The target is the phosphocarrier protein HPr from Chloroflexota: MEERVVRIRHPLGLHARPAADFYRKTREFRSRITVRNISRRFSVELPVSPLNLLQLGAAQGHQVLIRAEGEDEREAVTALARLLDQLAAEE

The starting antibody Fv, numbered sequentially along each chain: VH: QVQLVQSGAEVKKPGASVKVSCKASGYTSTNDFIHWVRQAPGQGLEWMGRILPEVGSAKYAPRLQDRVTMTRDTSTSTVYMELSSLRSEDTAVYYCARLDDSFEIDYWGQGTTVTVSS VL: DVVMTQSPLSLPVTLGQPASISCKSSQSVSIGDGNSYVHWFQQRPGQSPRRLIYKGSNRDSGVPDRFSGSGSGTDFTLKISRVEAEDVGVYYCMQDLQSPYTFGQGTRLEIK

The two are predicted to dock like this:
Amino acid sequence: MEERVVRIRHPLGLHARPAADFYRKTREFRSRITVRNISRRFSVELPVSPLNLLQLGAAQGHQVLIRAEGEDEREAVTALARLLDQLAAEE
Amino acid sequence: QVQLVQSGAEVKKPGASVKVSCKASGYTSTNDFIHWVRQAPGQGLEWMGRILPEVGSAKYAPRLQDRVTMTRDTSTSTVYMELSSLRSEDTAVYYCARLDDSFEIDYWGQGTTVTVSS
Amino acid sequence: DVVMTQSPLSLPVTLGQPASISCKSSQSVSIGDGNSYVHWFQQRPGQSPRRLIYKGSNRDSGVPDRFSGSGSGTDFTLKISRVEAEDVGVYYCMQDLQSPYTFGQGTRLEIK
Repeated sequence: MEERVVRIRHPLGLHARPAADFYRKTREFRSRITVRNISRRFSVELPVSPLNLLQLGAAQGHQVLIRAEGEDEREAVTALARLLDQLAAEE
Repeated sequence: QVQLVQSGAEVKKPGASVKVSCKASGYTSTNDFIHWVRQAPGQGLEWMGRILPEVGSAKYAPRLQDRVTMTRDTSTSTVYMELSSLRSEDTAVYYCARLDDSFEIDYWGQGTTVTVSS
Repeated sequence: DVVMTQSPLSLPVTLGQPASISCKSSQSVSIGDGNSYVHWFQQRPGQSPRRLIYKGSNRDSGVPDRFSGSGSGTDFTLKISRVEAEDVGVYYCMQDLQSPYTFGQGTRLEIK
């Protein structure tokens, strides 16, 4: 299992286009990928899906825990963290 | 500016435990692992484990997993490494370090000398 | 465990001359994401270690450009183009692809 905490820097948070891009990226990996908004009280780990990303409620400045378990777990967390940084830079 | 400040030197007898603290100051909100690395006198570096302070999850070197525990206190930006059942070969300088490559710089504590002697 | 083997273990160098340190891993520490999970550290006498190079070839902030890293798979090299007096110390490679993370034995660089 690999994990990483990423602070959301995009002004829209992890919603709309950033969330869609994130979900699409997770489909490139065979690992089981979960996310948790650790900035919210009583948050839980959720499997990545379009619905669960909406429920995540990740706003700008929130910290998101990414976990991946599988053959490509290291590649997955690395790529997903990089994507979130790239999306913030494109704005 | 991030700085890692460790607790002071310790002298212990075999079979005792030691708990070393590592306090981060400057930048207090970090998404990065804190690693523990030790160095016996005249020897190389040995990775002991890492902790993710925001979550409290830890991963340990298998050789030490039965004796090492890493914890954190987020309110004081402090992590701890506790090593139990000490042996003479545990005599070393113990470092905490932040080694995340997303910041293009690492940070190391000043080291804590632990001496285990009968 | 991934074993990291450095050579040479002792490296006497004349000031101003190049130096080269090899690090070989017992299995690949490069994966399909284009990253090599090997890092280089310097430990000056009496000091904490300091990272010089991360992910095979990237210099950390404030590291002089005379330091460079290269390699992939199992073979990695740290080069110093012109050795200076402040470069005296022990150099370590480390892999962090697989737990336990492991260091090489160290290469002691000395001015002769």

All complexes here are modelled, so their contacts and binding outcomes are predictions rather than measurements.

The first design carries heavy-chain L52R in CDR-H2, which probably impairs binding severely compared with the starting Fv, our initial reference. The leucine rests against target E3 and V5, whereas the arginine variant cannot be docked reliably. A long, charged side chain presumably fits poorly against the valine and the glutamate's aliphatic stem.

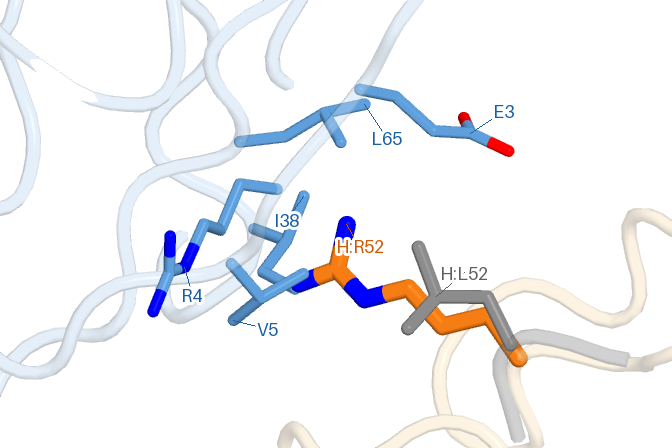
Heavy-chain L52R near target E3, V5 and L65, with the old side chain gray, the new one orange and target residues blue. Dashes in these pictures mark polar contacts in a single prediction; only those that persist from model to model count as bonds in the text.

With heavy-chain F33S and light-chain D96S in place, the binder is predicted to underperform the reference. F33 in CDR-H1 lies against target E3, while D96 in CDR-L3 holds target R74 through a salt bridge and a backbone hydrogen bond. Serine offers neither the bulk nor the charge, but the new pose is uncertain and either mutation could be responsible.

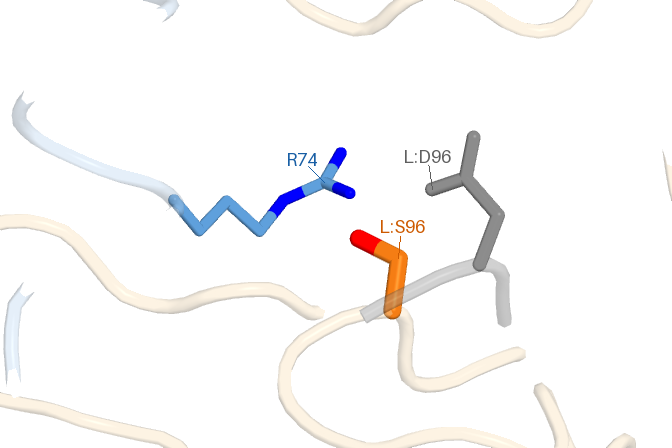
Light-chain D96S beside target R74.

The computed affinity of the heavy-chain R50E variant comes out far behind the reference. R50 in CDR-H2 forms a salt bridge with target E2, and no convincing complex emerges after the mutation. Reversing the charge likely turns attraction into repulsion.

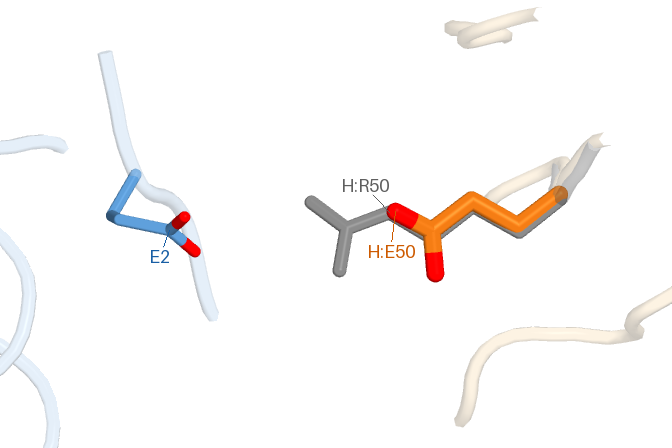
Heavy-chain R50E beside target E2.

In comparison to the reference, the binder carrying light-chain L97D shows a large loss of predicted affinity. This CDR-L3 leucine only grazes target R74, and an aspartate might seem a natural partner for that arginine. Yet the variant has no dependable pose, and the contacts do not explain why.

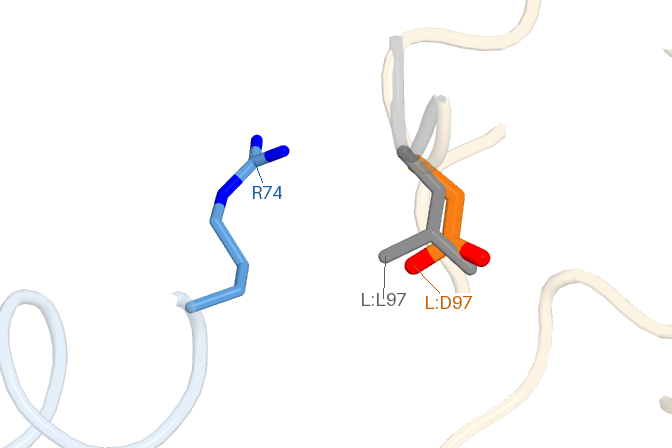
Light-chain L97D next to target R74.

Relative to the reference, heavy-chain N31D seems to leave modelled complex formation essentially unaffected. The CDR-H1 asparagine touches target V5 and hydrogen-bonds to Q63. Aspartate keeps both contacts, reaches target V6 and bonds to the backbone of R7, so additional contacts need not mean a better design.

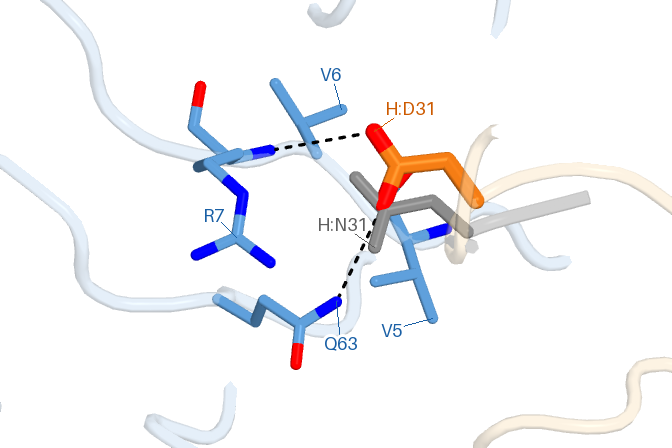
Heavy-chain N31D with target V5, V6, R7 and Q63.

The affinity of the design combining heavy-chain L52V and light-chain D96E is expected to sink far below the reference. Both mutations preserve chemistry but change reach: valine may fall short of target E3 and V5, and glutamate may overshoot the geometry that suits target R74. The complex is poorly defined, and the two effects cannot be separated.

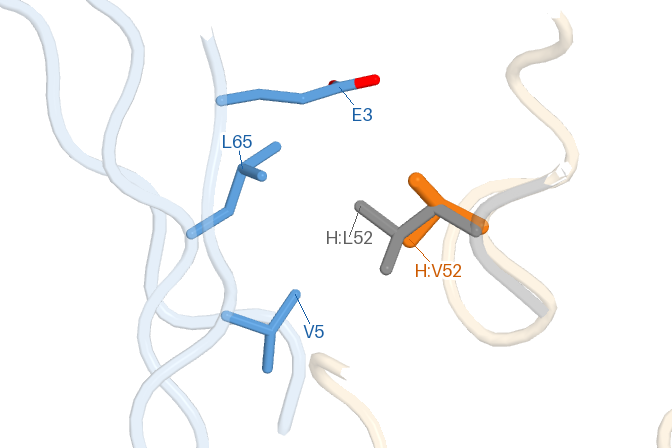
Heavy-chain L52V with target E3, V5 and L65.

Together, heavy-chain S57K and light-chain D33K are predicted to impair binding sharply. S57 in CDR-H2 hydrogen-bonds to target E3, and D33 in CDR-L1 sits against target E75. Lysines near glutamates look attractive on paper, but no clear binding mode results. Perhaps one or both are too long for these close contacts.

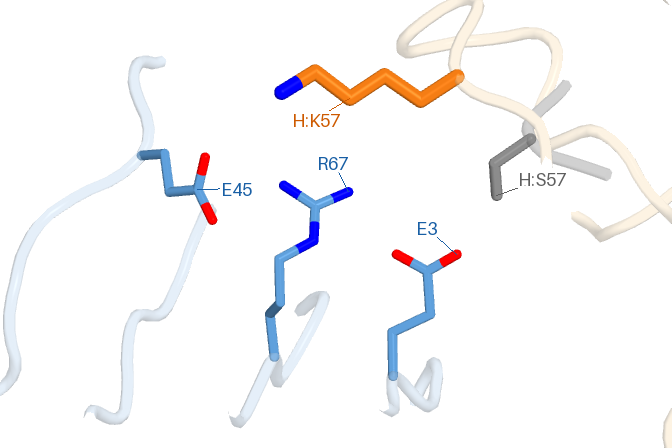
Heavy-chain S57K with target E3, E45 and R67.

With light-chain Y37H in place, the binder falls far short of the reference in predicted binding. The CDR-L1 tyrosine lies against R74 on a target helix, while the histidine variant cannot be placed with confidence. The smaller, more polar ring is probably a poorer surface for an arginine.

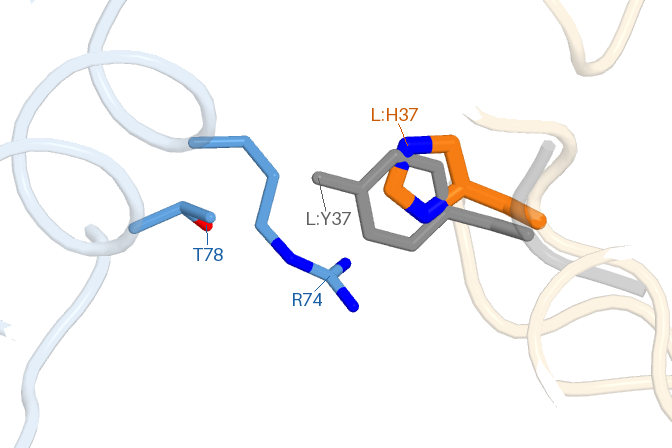
Light-chain Y37H near target R74 and T78.

Set against the reference, the modelled affinity of heavy-chain V55D comes out far behind. The CDR-H2 valine makes a hydrophobic contact with L65 on a target strand. Aspartate leaves the docking unresolved, plausibly because a carboxylate would have to shed water against a nonpolar surface.

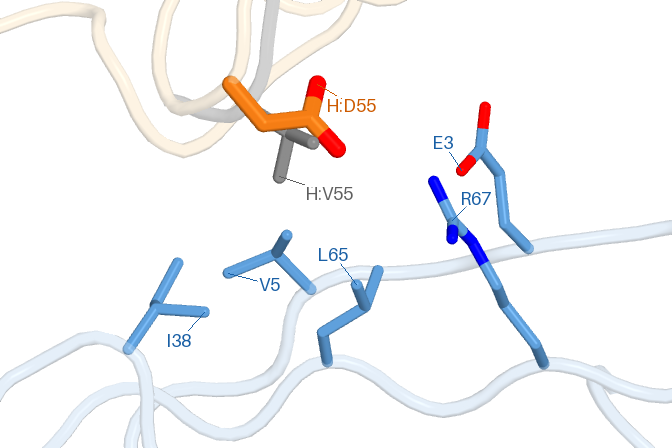
Heavy-chain V55D with target E3, V5, I38, L65 and R67.

Compared with the reference, the binder carrying heavy-chain N31G shows a gain in predicted affinity. Glycine gives up the hydrogen bond to target Q63 and only brushes that residue and V5, so the contacts do not account for the gain. Since asparagine and aspartate fare alike, the loop may benefit from glycine's backbone freedom or small size. This design becomes the reference.

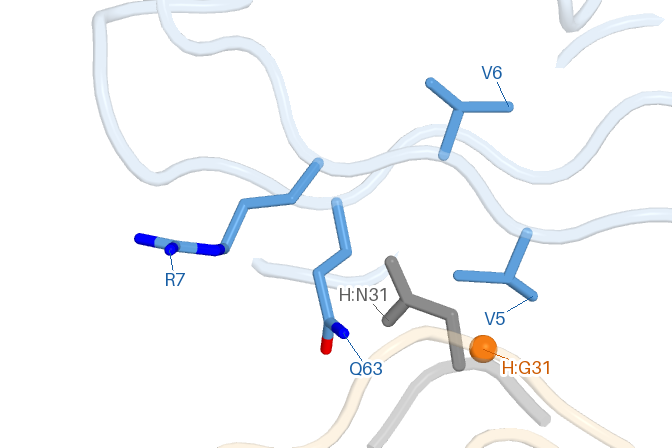
Heavy-chain N31G with target V5, V6, R7 and Q63.

Relative to this reference, light-chain D33Y seems to strongly disfavor complex formation in the model. Despite their like charges, the aspartate nestles against target E75 and shares a backbone hydrogen bond with it. Tyrosine makes no lasting target contact, and a new hydrogen bond between heavy-chain S102 and target R4 apparently fails to compensate.

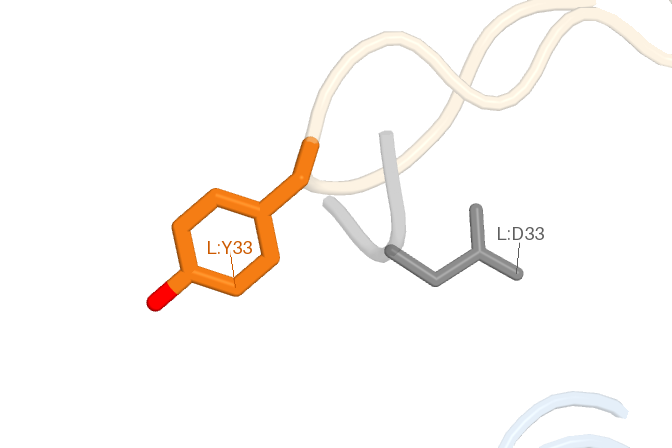
Light-chain D33Y, with the old binder laid onto the new pose.

With heavy-chain E54A and light-chain G32K, predicted affinity rises above the reference. E54 in CDR-H2 presses against target V5 and I38, which alanine only skims. In CDR-L1, lysine has as little contact with target E75 as glycine does. Removing a carboxylate from a hydrophobic patch could help, as could a more positive charge near an acidic surface, but neither mutation is tested alone. Both pass into the new reference.

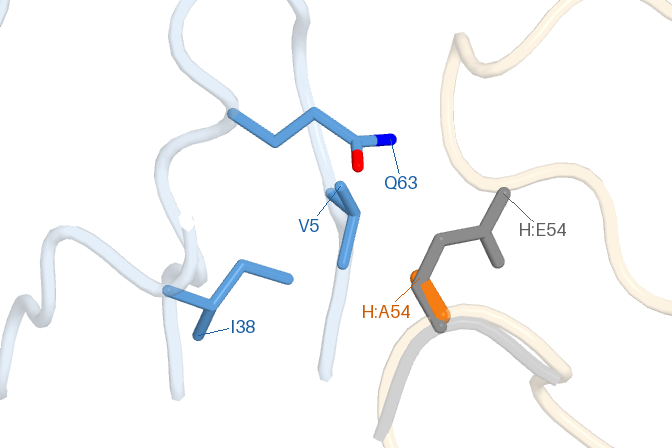
Heavy-chain E54A with target V5, I38 and Q63.

Heavy-chain T30W probably makes no difference to binding in the model, and the reference stands. The CDR-H1 threonine is only just within reach of target Q63, and tryptophan finds no consistent partner. This edge of the interface appears to tolerate bulk without rewarding it.

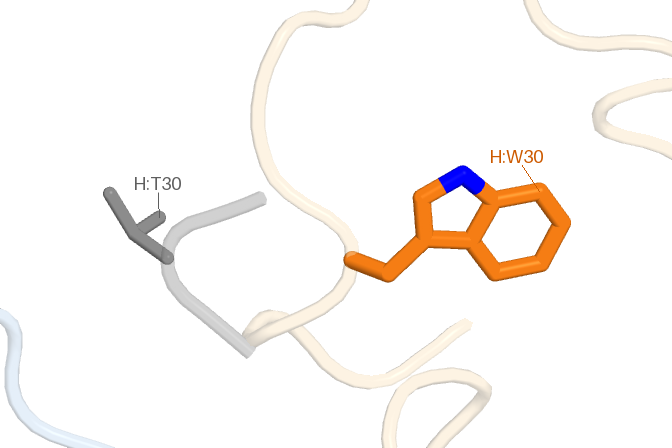
Heavy-chain T30W, with the old binder laid onto the new pose.

With heavy-chain G31N and light-chain S99L in place, the binder is expected to underperform the reference. Asparagine recovers its contact with target V5 and its hydrogen bond to Q63, and heavy-chain T30 also bonds to that glutamine. Light-chain position 99, in CDR-L3, makes no stable target contact either way. The result fits the earlier preference for glycine, although S99L may contribute.

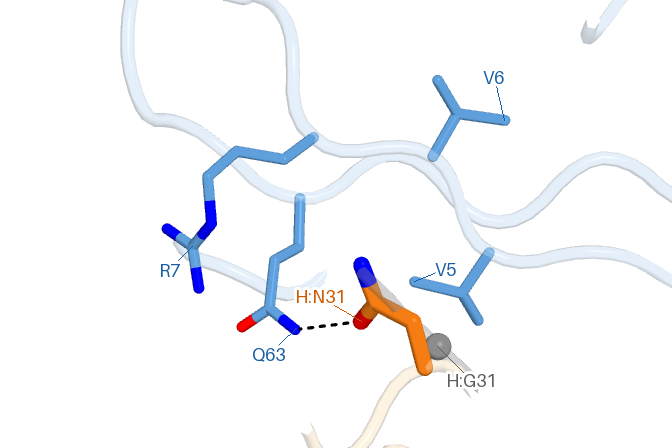
Heavy-chain G31N with target V5, V6, R7 and Q63.

The computed affinity of the heavy-chain T30D variant comes out ahead of the reference. Where threonine hardly meets target Q63, aspartate forms a hydrogen bond. A carboxylate is a good acceptor for a glutamine amide, and placing it here may engage target Q63 while preserving the advantage of heavy-chain G31. The mutation joins the reference.

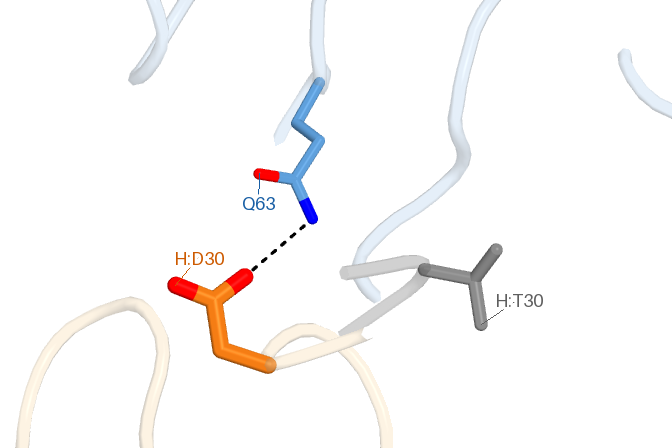
Heavy-chain T30D beside target Q63.

In comparison to that reference, the binder carrying heavy-chain G31A and V55L shows a steep loss of predicted affinity. Beforehand, G31 lightly touches target V5 and Q63, and V55 now leans on target I38. Afterwards the pose is unreliable. Each mutation adds just one carbon, which suggests tight space or a sensitive loop conformation at one or both sites.

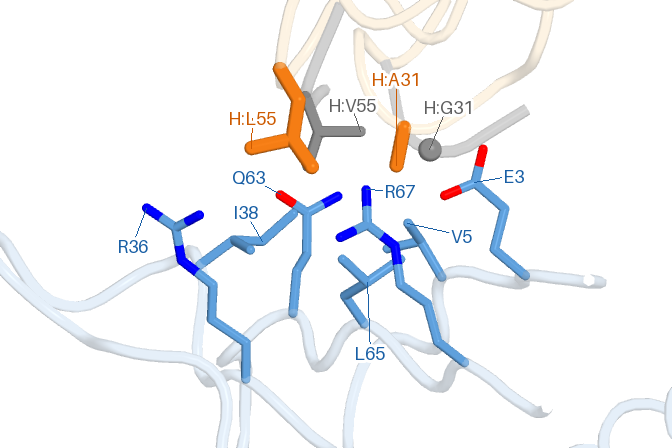
Heavy-chain G31A and V55L with target V5, I38, Q63 and L65.

Relative to the reference, heavy-chain K59F seems to disfavor modelled complex formation heavily. This CDR-H2 lysine forms a salt bridge with target E2, which phenylalanine cannot do, and the variant settles into no trustworthy pose. As with heavy-chain R50E, the inference is that target E2 needs positive partners.

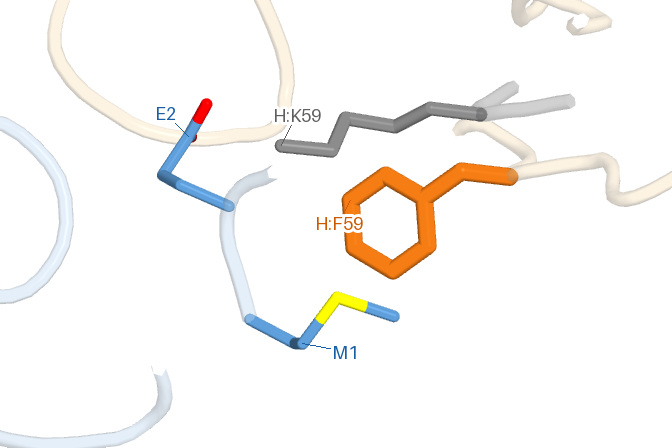
Heavy-chain K59F near target M1 and E2.

The best design overall carries heavy-chain T30D, N31G and E54A with light-chain G32K. It ranks far above the starting Fv in predicted binding, and its interface is modelled with confidence.

Its sequence is: VH: QVQLVQSGAEVKKPGASVKVSCKASGYTSDGDFIHWVRQAPGQGLEWMGRILPAVGSAKYAPRLQDRVTMTRDTSTSTVYMELSSLRSEDTAVYYCARLDDSFEIDYWGQGTTVTVSS VL: DVVMTQSPLSLPVTLGQPASISCKSSQSVSIKDGNSYVHWFQQRPGQSPRRLIYKGSNRDSGVPDRFSGSGSGTDFTLKISRVEAEDVGVYYCMQDLQSPYTFGQGTRLEIK

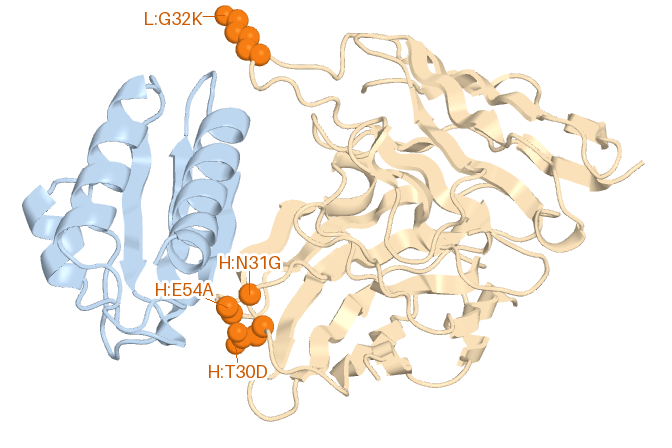
The final complex, with the target pale blue, the binder pale orange and side chains that differ from the start as orange spheres.

The predictions favor a binder whose heavy chain covers the target's strands and whose light chain meets its helix. On the heavy chain, that means positive R50 and K59 for target E2, aromatic F33 and a small hydrogen-bonding S57 for target E3, and aliphatic L52 and V55 against target V5 and the loop residue I38. An acceptor at heavy-chain position 30 suits target Q63, with glycine preferred next to it at 31. Heavy-chain A54 and light-chain K32 are supported only as a pair.

On the light chain, the models favor aromatic Y37 and aliphatic I31 against target R74, D96 and L97 holding that arginine through backbone hydrogen bonds, and a compact D33 beside target E75. They argue against putting charge on the hydrophobic positions, removing the positive partners of target E2, and resizing closely fitted side chains. Neither a nearby opposite charge nor an extra contact is enough on its own to predict tighter binding.